Researcher: The target is the uncharacterized protein AF_0758 from Archaeoglobus fulgidus.

Target sequence: NTMTEDMKRSVMSQSLEQSFKKIQYIIHSVSFGEVPSQAVEIELQGGTLTLDKSDPEFIVAFVNYTETNPSNLPCGRVPNSVPLCINLSTGRLYTACTHTGYNFSACTLNHTIGKIVYRYKDWFLTLEAGSVFSKYSNQDYSKLLYEPRILYNATLSTPGKRFLVMTIPLLDGELSIGGSGRFRFVLNEGNSNVSLISVSNLGQDFNDAYVILRGTENKDAWCRFFERSGDVFNTTLDDTKTSYRRCSNSENAMASIKLSNVHEIIVIFRQVLFST

Starting minibinder sequence: SDRYEIRVRTNDPNLAMLIALEIQYLAYEMGYEVTIVITRDEVRIRFRGDPDELEEFLDAIRYIAQQFAQRLAWFLGKPTPEITVTVHTEDS

Modelled complex:
Amino acid sequence: NTMTEDMKRSVMSQSLEQSFKKIQYIIHSVSFGEVPSQAVEIELQGGTLTLDKSDPEFIVAFVNYTETNPSNLPCGRVPNSVPLCINLSTGRLYTACTHTGYNFSACTLNHTIGKIVYRYKDWFLTLEAGSVFSKYSNQDYSKLLYEPRILYNATLSTPGKRFLVMTIPLLDGELSIGGSGRFRFVLNEGNSNVSLISVSNLGQDFNDAYVILRGTENKDAWCRFFERSGDVFNTTLDDTKTSYRRCSNSENAMASIKLSNVHEIIVIFRQVLFST
Amino acid sequence: SDRYEIRVRTNDPNLAMLIALEIQYLAYEMGYEVTIVITRDEVRIRFRGDPDELEEFLDAIRYIAQQFAQRLAWFLGKPTPEITVTVHTEDS
């Protein structure tokens, strides 16, 4: 035998990680590209692959710190949004702002976006929000393997304005497979019910916007991604003019980023359906 | 290697930003370093490379502009976009 146990484990993990990169690409191609459906074959090597439709939640909130009644906010400016109270410490949403502290009126867009999880013993690969993460069950941190489709801090010709653009897949359908050998599943484009937010001149009606991912096991990796300067866009960020790079880690399995001075936010959620 | 600016003009600012996102991710996947500047209806991609790298990148950008933008326009209920891709070199 020319292969050690360490090499065998490395080959297994590399193979599964490459399979998740392929799945990431196919999810995008089915959601936003030219193909409506594509089959995937994967070797599970004794692990399981499941779709969890209950977590995480993806929240975009346009916050007004002084308005005490969410119903008074001009949420018509934020397409498909709902006037709610948001607790910025926990990411929880309420119909009324009856508690002081971290509760603020906001125009909100909230989706449970789901994730697929491969598990082998104590090792997990997760695809959520278009990103792939690796984590061992006893570790305090996750490793971001393949980045999401998020464009941020792009410079306008007008000084002091920033964009945030995101395309986030909503994972739905059925996937629960496991064992040794080769397995097949299909990814299909979902229905045409997609949310698009395009908001200009935020400071006239809202103080800040927030992007929040609630119910993630990968909050530290999400925070590191949100706080990185320039590596996705190959640009130098001027972070003295915006606080959106500051990520809040909370005990509630949440990653959030505050977006100040962002001129325009575009978010598209597109459903992708798994079937076996 | 030379400095190029690829300009993708569309008739819709939301499509311009979504196309910029796809081009950024394409650059990430191809291992190219780019600077992206978005105006209202135009994406400008500043790229340093040799002519073969430029041609490969440009072919991919034209494909994205034709296929992805048209699908997005259809999906959003907007007219088929008129997309123009031009290339400019910096004189050095």

Modeller: Every structure and every effect on binding here is computed, not measured.

Researcher: The first trial is Q67Y, in the binder's second helix, where Gln67 only grazes target Glu34. True or false: with Q67Y, the binder is no longer predicted to bind as well as the starting design, our template.

Modeller: True, it is predicted to bind less well, so the template stays. Tyr67 rests against target Glu34 and hydrogen-bonds to the backbone of Phe32 and Glu34. However, binder Tyr25 loses its hydrogen bonds to target Gln24 and the Glu147 backbone. Accommodating the ring may cost the first helix more than the second gains.

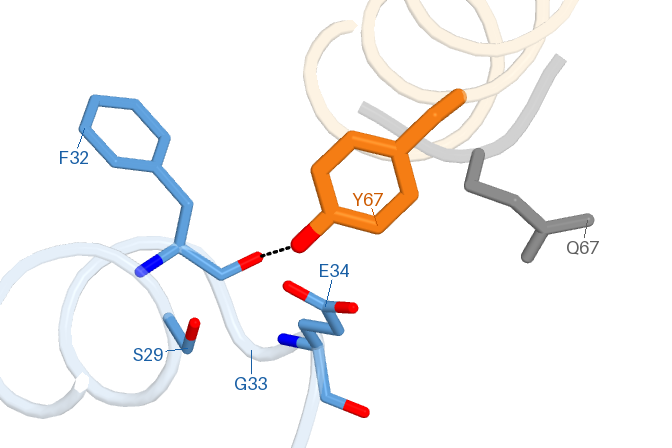
Q67Y beside target Ser29, Phe32, Gly33 and Glu34, with the old side chain gray, the new one orange and target residues blue. In every panel, a dashed line is a polar contact in that particular model; some don't hold up in repeat predictions, and the text doesn't count them.

Researcher: Binder Leu18, in the first helix, sits against target Val165, Ile266 and Ile268. True or false: the L18Y variant would outperform the template in binding.

Modeller: False, it is predicted to underperform. No reliable bound arrangement emerges, so its contacts are unknown. This hydrophobic patch probably fits leucine better than a larger ring with a polar tip.

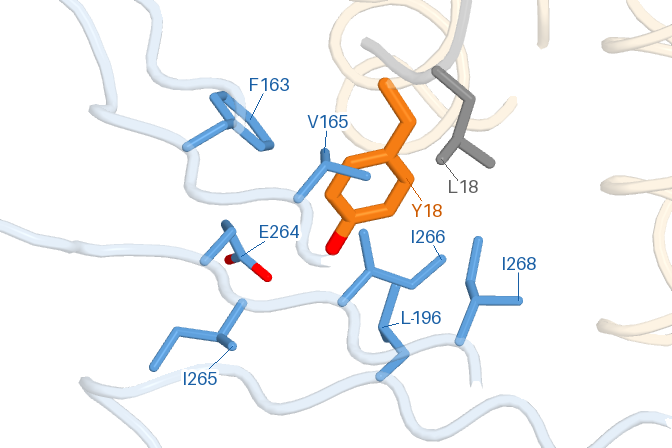
L18Y with nearby target residues, including Phe163, Val165, Ile266 and Ile268.

Researcher: Back to binder Gln67 and its faint contact with target Glu34. Is Q67R a good or bad idea for binding?

Modeller: A good idea: predicted affinity rises, and Q67R joins the template. Arg67 still only brushes Glu34, while binder Ile36 gains a contact with target Ala154 and a backbone hydrogen bond with Thr155. A positive charge near the glutamate may help, though the local contacts don't explain the gain.

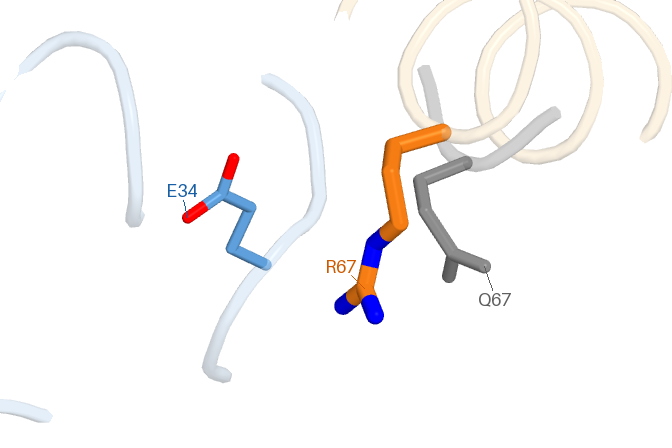
Q67R beside target Glu34.

Researcher: Binder Tyr28, in the first helix, lies against target Glu147 and hydrogen-bonds to its backbone. Is the design a worse binder after Y28H than the template is?

Modeller: Yes, it is predicted to bind worse, so Tyr28 stays. His28 hardly reaches Glu147, and binder Tyr25 also loses its hold on that residue. Tyrosine's longer reach seems to secure this end of the helix against the target loop.

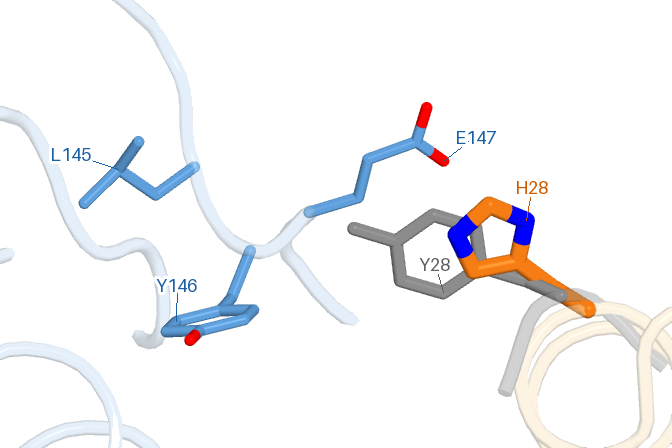
Y28H beside target Leu145, Tyr146 and Glu147.

Researcher: Binder Gln70, in the second helix, has no lasting contact with the target. Is the Q70M variant worse at binding than the template?

Modeller: Probably worse, by the prediction, and it is not kept. Met70 finds no steady partner either. Contacts shift elsewhere, including loss of the backbone pairing between binder Ile36 and target Thr155, but nothing at position 70 explains the result.

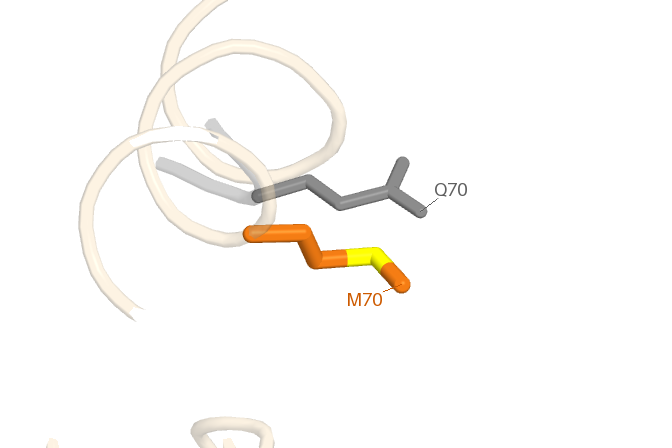
Q70M, with no target residue close enough to be drawn.

Researcher: Q70K replaces that same unengaged glutamine. True or false: with this substitution, the binder no longer binds as well as the template.

Modeller: False; its predicted binding is far better, and Q70K is carried forward alongside Q67R. Lys70 reaches target Glu34, binder Phe68 settles against target His28 and Ser29, and binder Thr39 meets target Ser157, although the salt bridge from binder Glu29 to target Lys21 is lost. Methionine is also long and flexible, so lysine's positive charge near Glu34 is the likely difference.

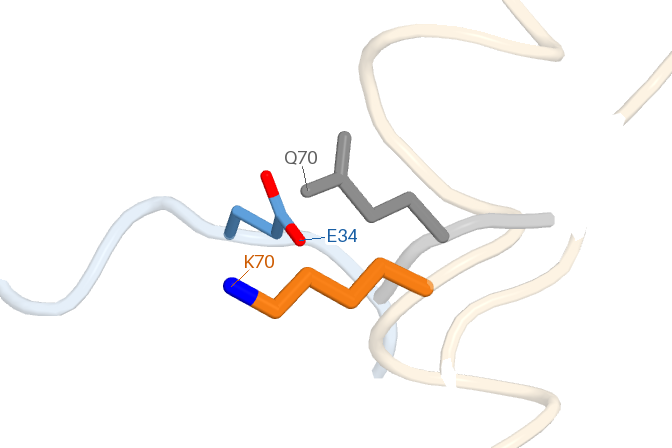
Q70K beside target Glu34.

Researcher: Thr39, in the binder's second strand, now touches target Ser157. True or false: the T39Y variant would outperform the template.

Modeller: False, the two are predicted to tie, and the template is unchanged. Tyr39 also leans on Ser157. Binder Glu29 regains its salt bridge and binder Trp74 meets target Ser192, but these bring no evident net benefit.

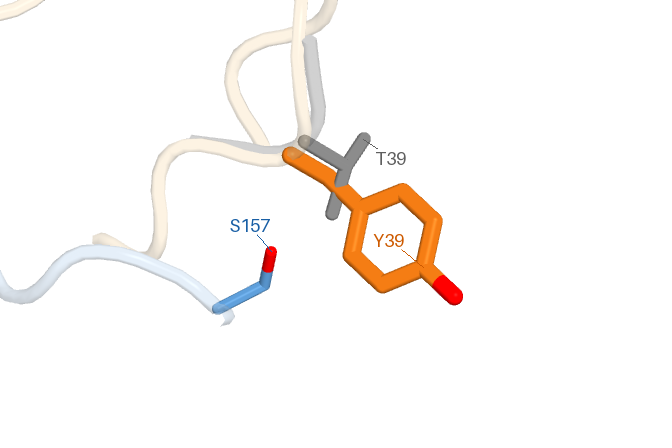
T39Y beside target Ser157.

Researcher: Binder Leu72, in the second helix, lightly touches target Phe32 and Ile268. L72D: good idea or bad idea for binding?

Modeller: Bad idea; predicted binding drops sharply, and the complex is too uncertain to assign contacts. Aspartate would put a charge beside hydrophobic side chains, and may also destabilize the binder's helix or core. Light contact with the target does not make a residue dispensable.

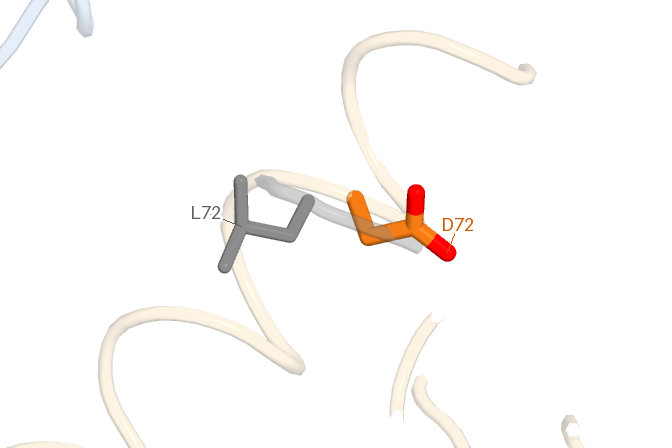
L72D, with the old binder laid onto the new pose and no target residue close enough to be drawn.

Researcher: Binder Ala20, in the first helix, just brushes target Leu151. Is the design a worse binder after A20F than the template is?

Modeller: Yes, it is predicted to bind far worse, with no dependable placement on the target. Phenylalanine suits a leucine neighbour chemically, but there is probably too little room here for its ring.

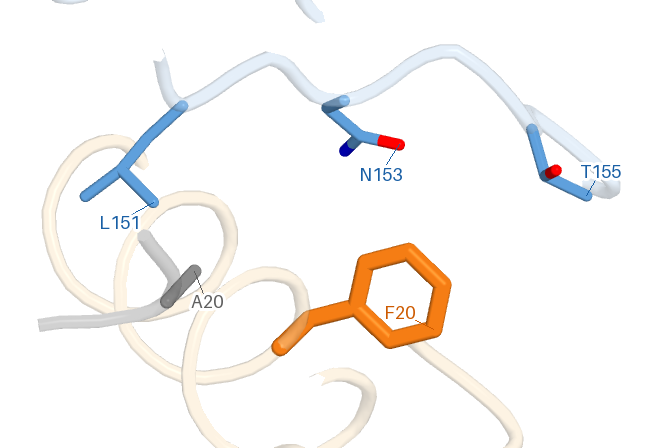
A20F beside target Leu151, Asn153 and Thr155.

Researcher: Return to binder Thr39, resting against target Ser157. Is the T39Q variant worse at binding than the template?

Modeller: No, their predicted binding is comparable, so the template stays. Gln39 keeps the Ser157 contact and nothing changes elsewhere. Its amide is capable of hydrogen bonding but forms no such bond with the target.

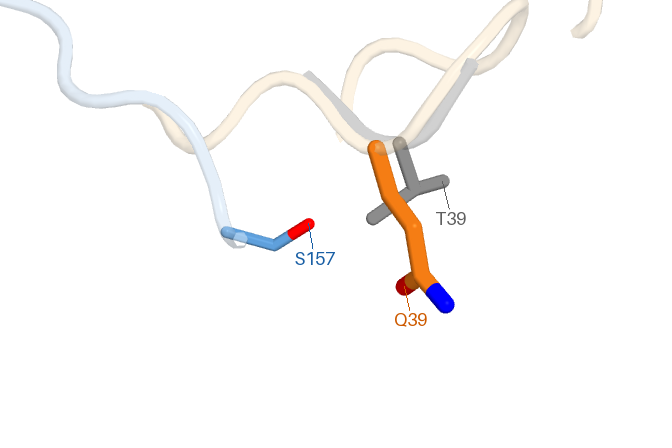
T39Q beside target Ser157.

Researcher: Binder Met17, in the first helix, lies across target Val165, Glu264 and Ile266. True or false: with M17D, the binder no longer binds as well as the template.

Modeller: True, it is predicted to bind far less well, and no trustworthy bound structure emerges. Aspartate likely gives up methionine's hydrophobic packing while bringing a negative charge toward Glu264.

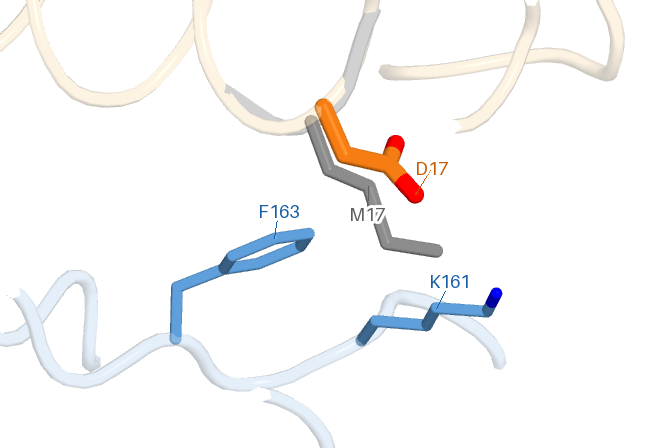
M17D near target Lys161 and Phe163, with the old binder laid onto the new pose.

Researcher: T39H is another substitution for the binder threonine touching target Ser157. True or false: this variant would outperform the template.

Modeller: True, it is predicted to do so slightly, and T39H enters the template. His39 keeps the contact with Ser157 and adds a hydrogen bond to it. Threonine, tyrosine and glutamine all lack that bond, so it plausibly accounts for the small gain.

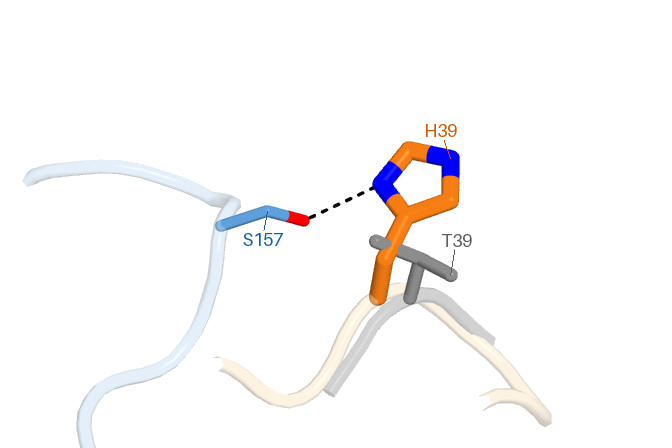
T39H beside target Ser157.

Researcher: In this template, binder Arg67 hydrogen-bonds to the target's Tyr25. Is R67Y a good or bad idea for binding?

Modeller: A bad idea; modelled binding drops, so Arg67 stays. Tyr67 trades that bond for a contact with target Gly33, and binder Gln24 loses hydrogen bonds to the backbone of target Ile150 and Tyr152. As with Q67Y, a ring here appears to disturb the first helix's polar contacts.

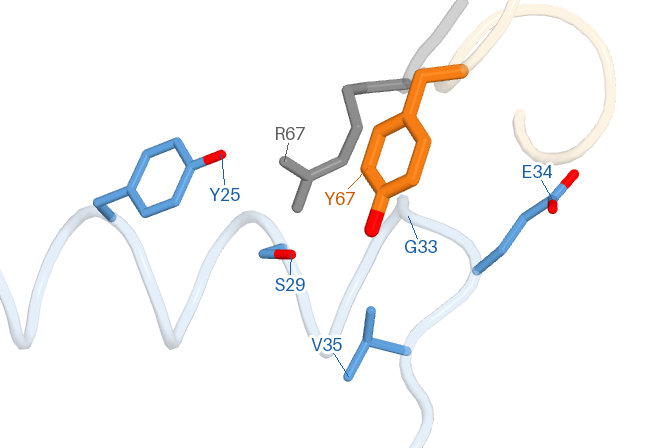
R67Y beside target Tyr25, Ser29, Gly33, Glu34 and Val35.

Researcher: Val34, in a binder loop, hydrogen-bonds through its backbone to target Asn153. Is the design a worse binder after V34Y than the template is?

Modeller: No, it is expected to bind about the same, and Val34 stays. Tyr34 lies against Asn153 and hydrogen-bonds to it, so one way of holding that residue may simply replace another.

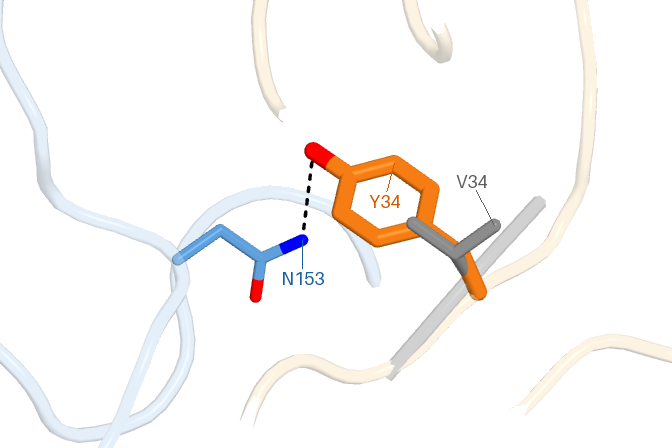
V34Y beside target Asn153.

Researcher: Which design comes out best overall?

Modeller: The template carrying Q67R, Q70K and T39H. It is predicted to bind far better than the starting design, with a confidently modelled interface.

Its sequence: SDRYEIRVRTNDPNLAMLIALEIQYLAYEMGYEVTIVIHRDEVRIRFRGDPDELEEFLDAIRYIAQRFAKRLAWFLGKPTPEITVTVHTEDS

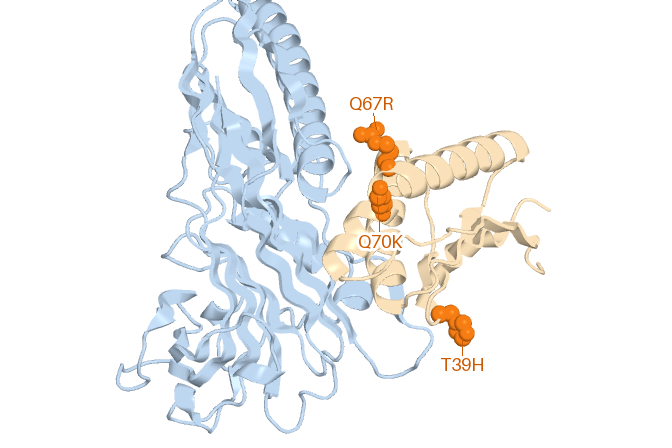
The whole final complex, with the target pale blue, the binder pale orange and the side chains that differ from the start as orange spheres.

Researcher: So what does this target want from a binder?

Modeller: The predictions favor a hydrophobic centre, with binder Met17, Leu18 and Leu21 covering the target strands around Val165, Ile266 and Ile268, and binder Phe68 and Phe75 against target Phe32. They also favor keeping binder Leu72 hydrophobic and Ala20 small.

Around that centre they favor polar groups that reach a partner. Binder Glu22 hydrogen-bonds to target His28, binder Tyr25 to target Gln24, and binder Gln24 and Tyr28 to the target backbone between Leu145 and Asn153. Binder Ile36 and Ile38 pair backbone to backbone with the target at Thr155 and Ser157. Neighbouring position 39 tolerates several side chains, with a slight preference for histidine. On the second helix, positive side chains near target Glu34 are favored, Arg67 plainly and Lys70 strongly.

The predictions disfavor aspartate at binder positions 17 and 72, bulky aromatic rings at 18, 20 and 67, the shorter histidine at 28 and, probably, methionine at 70.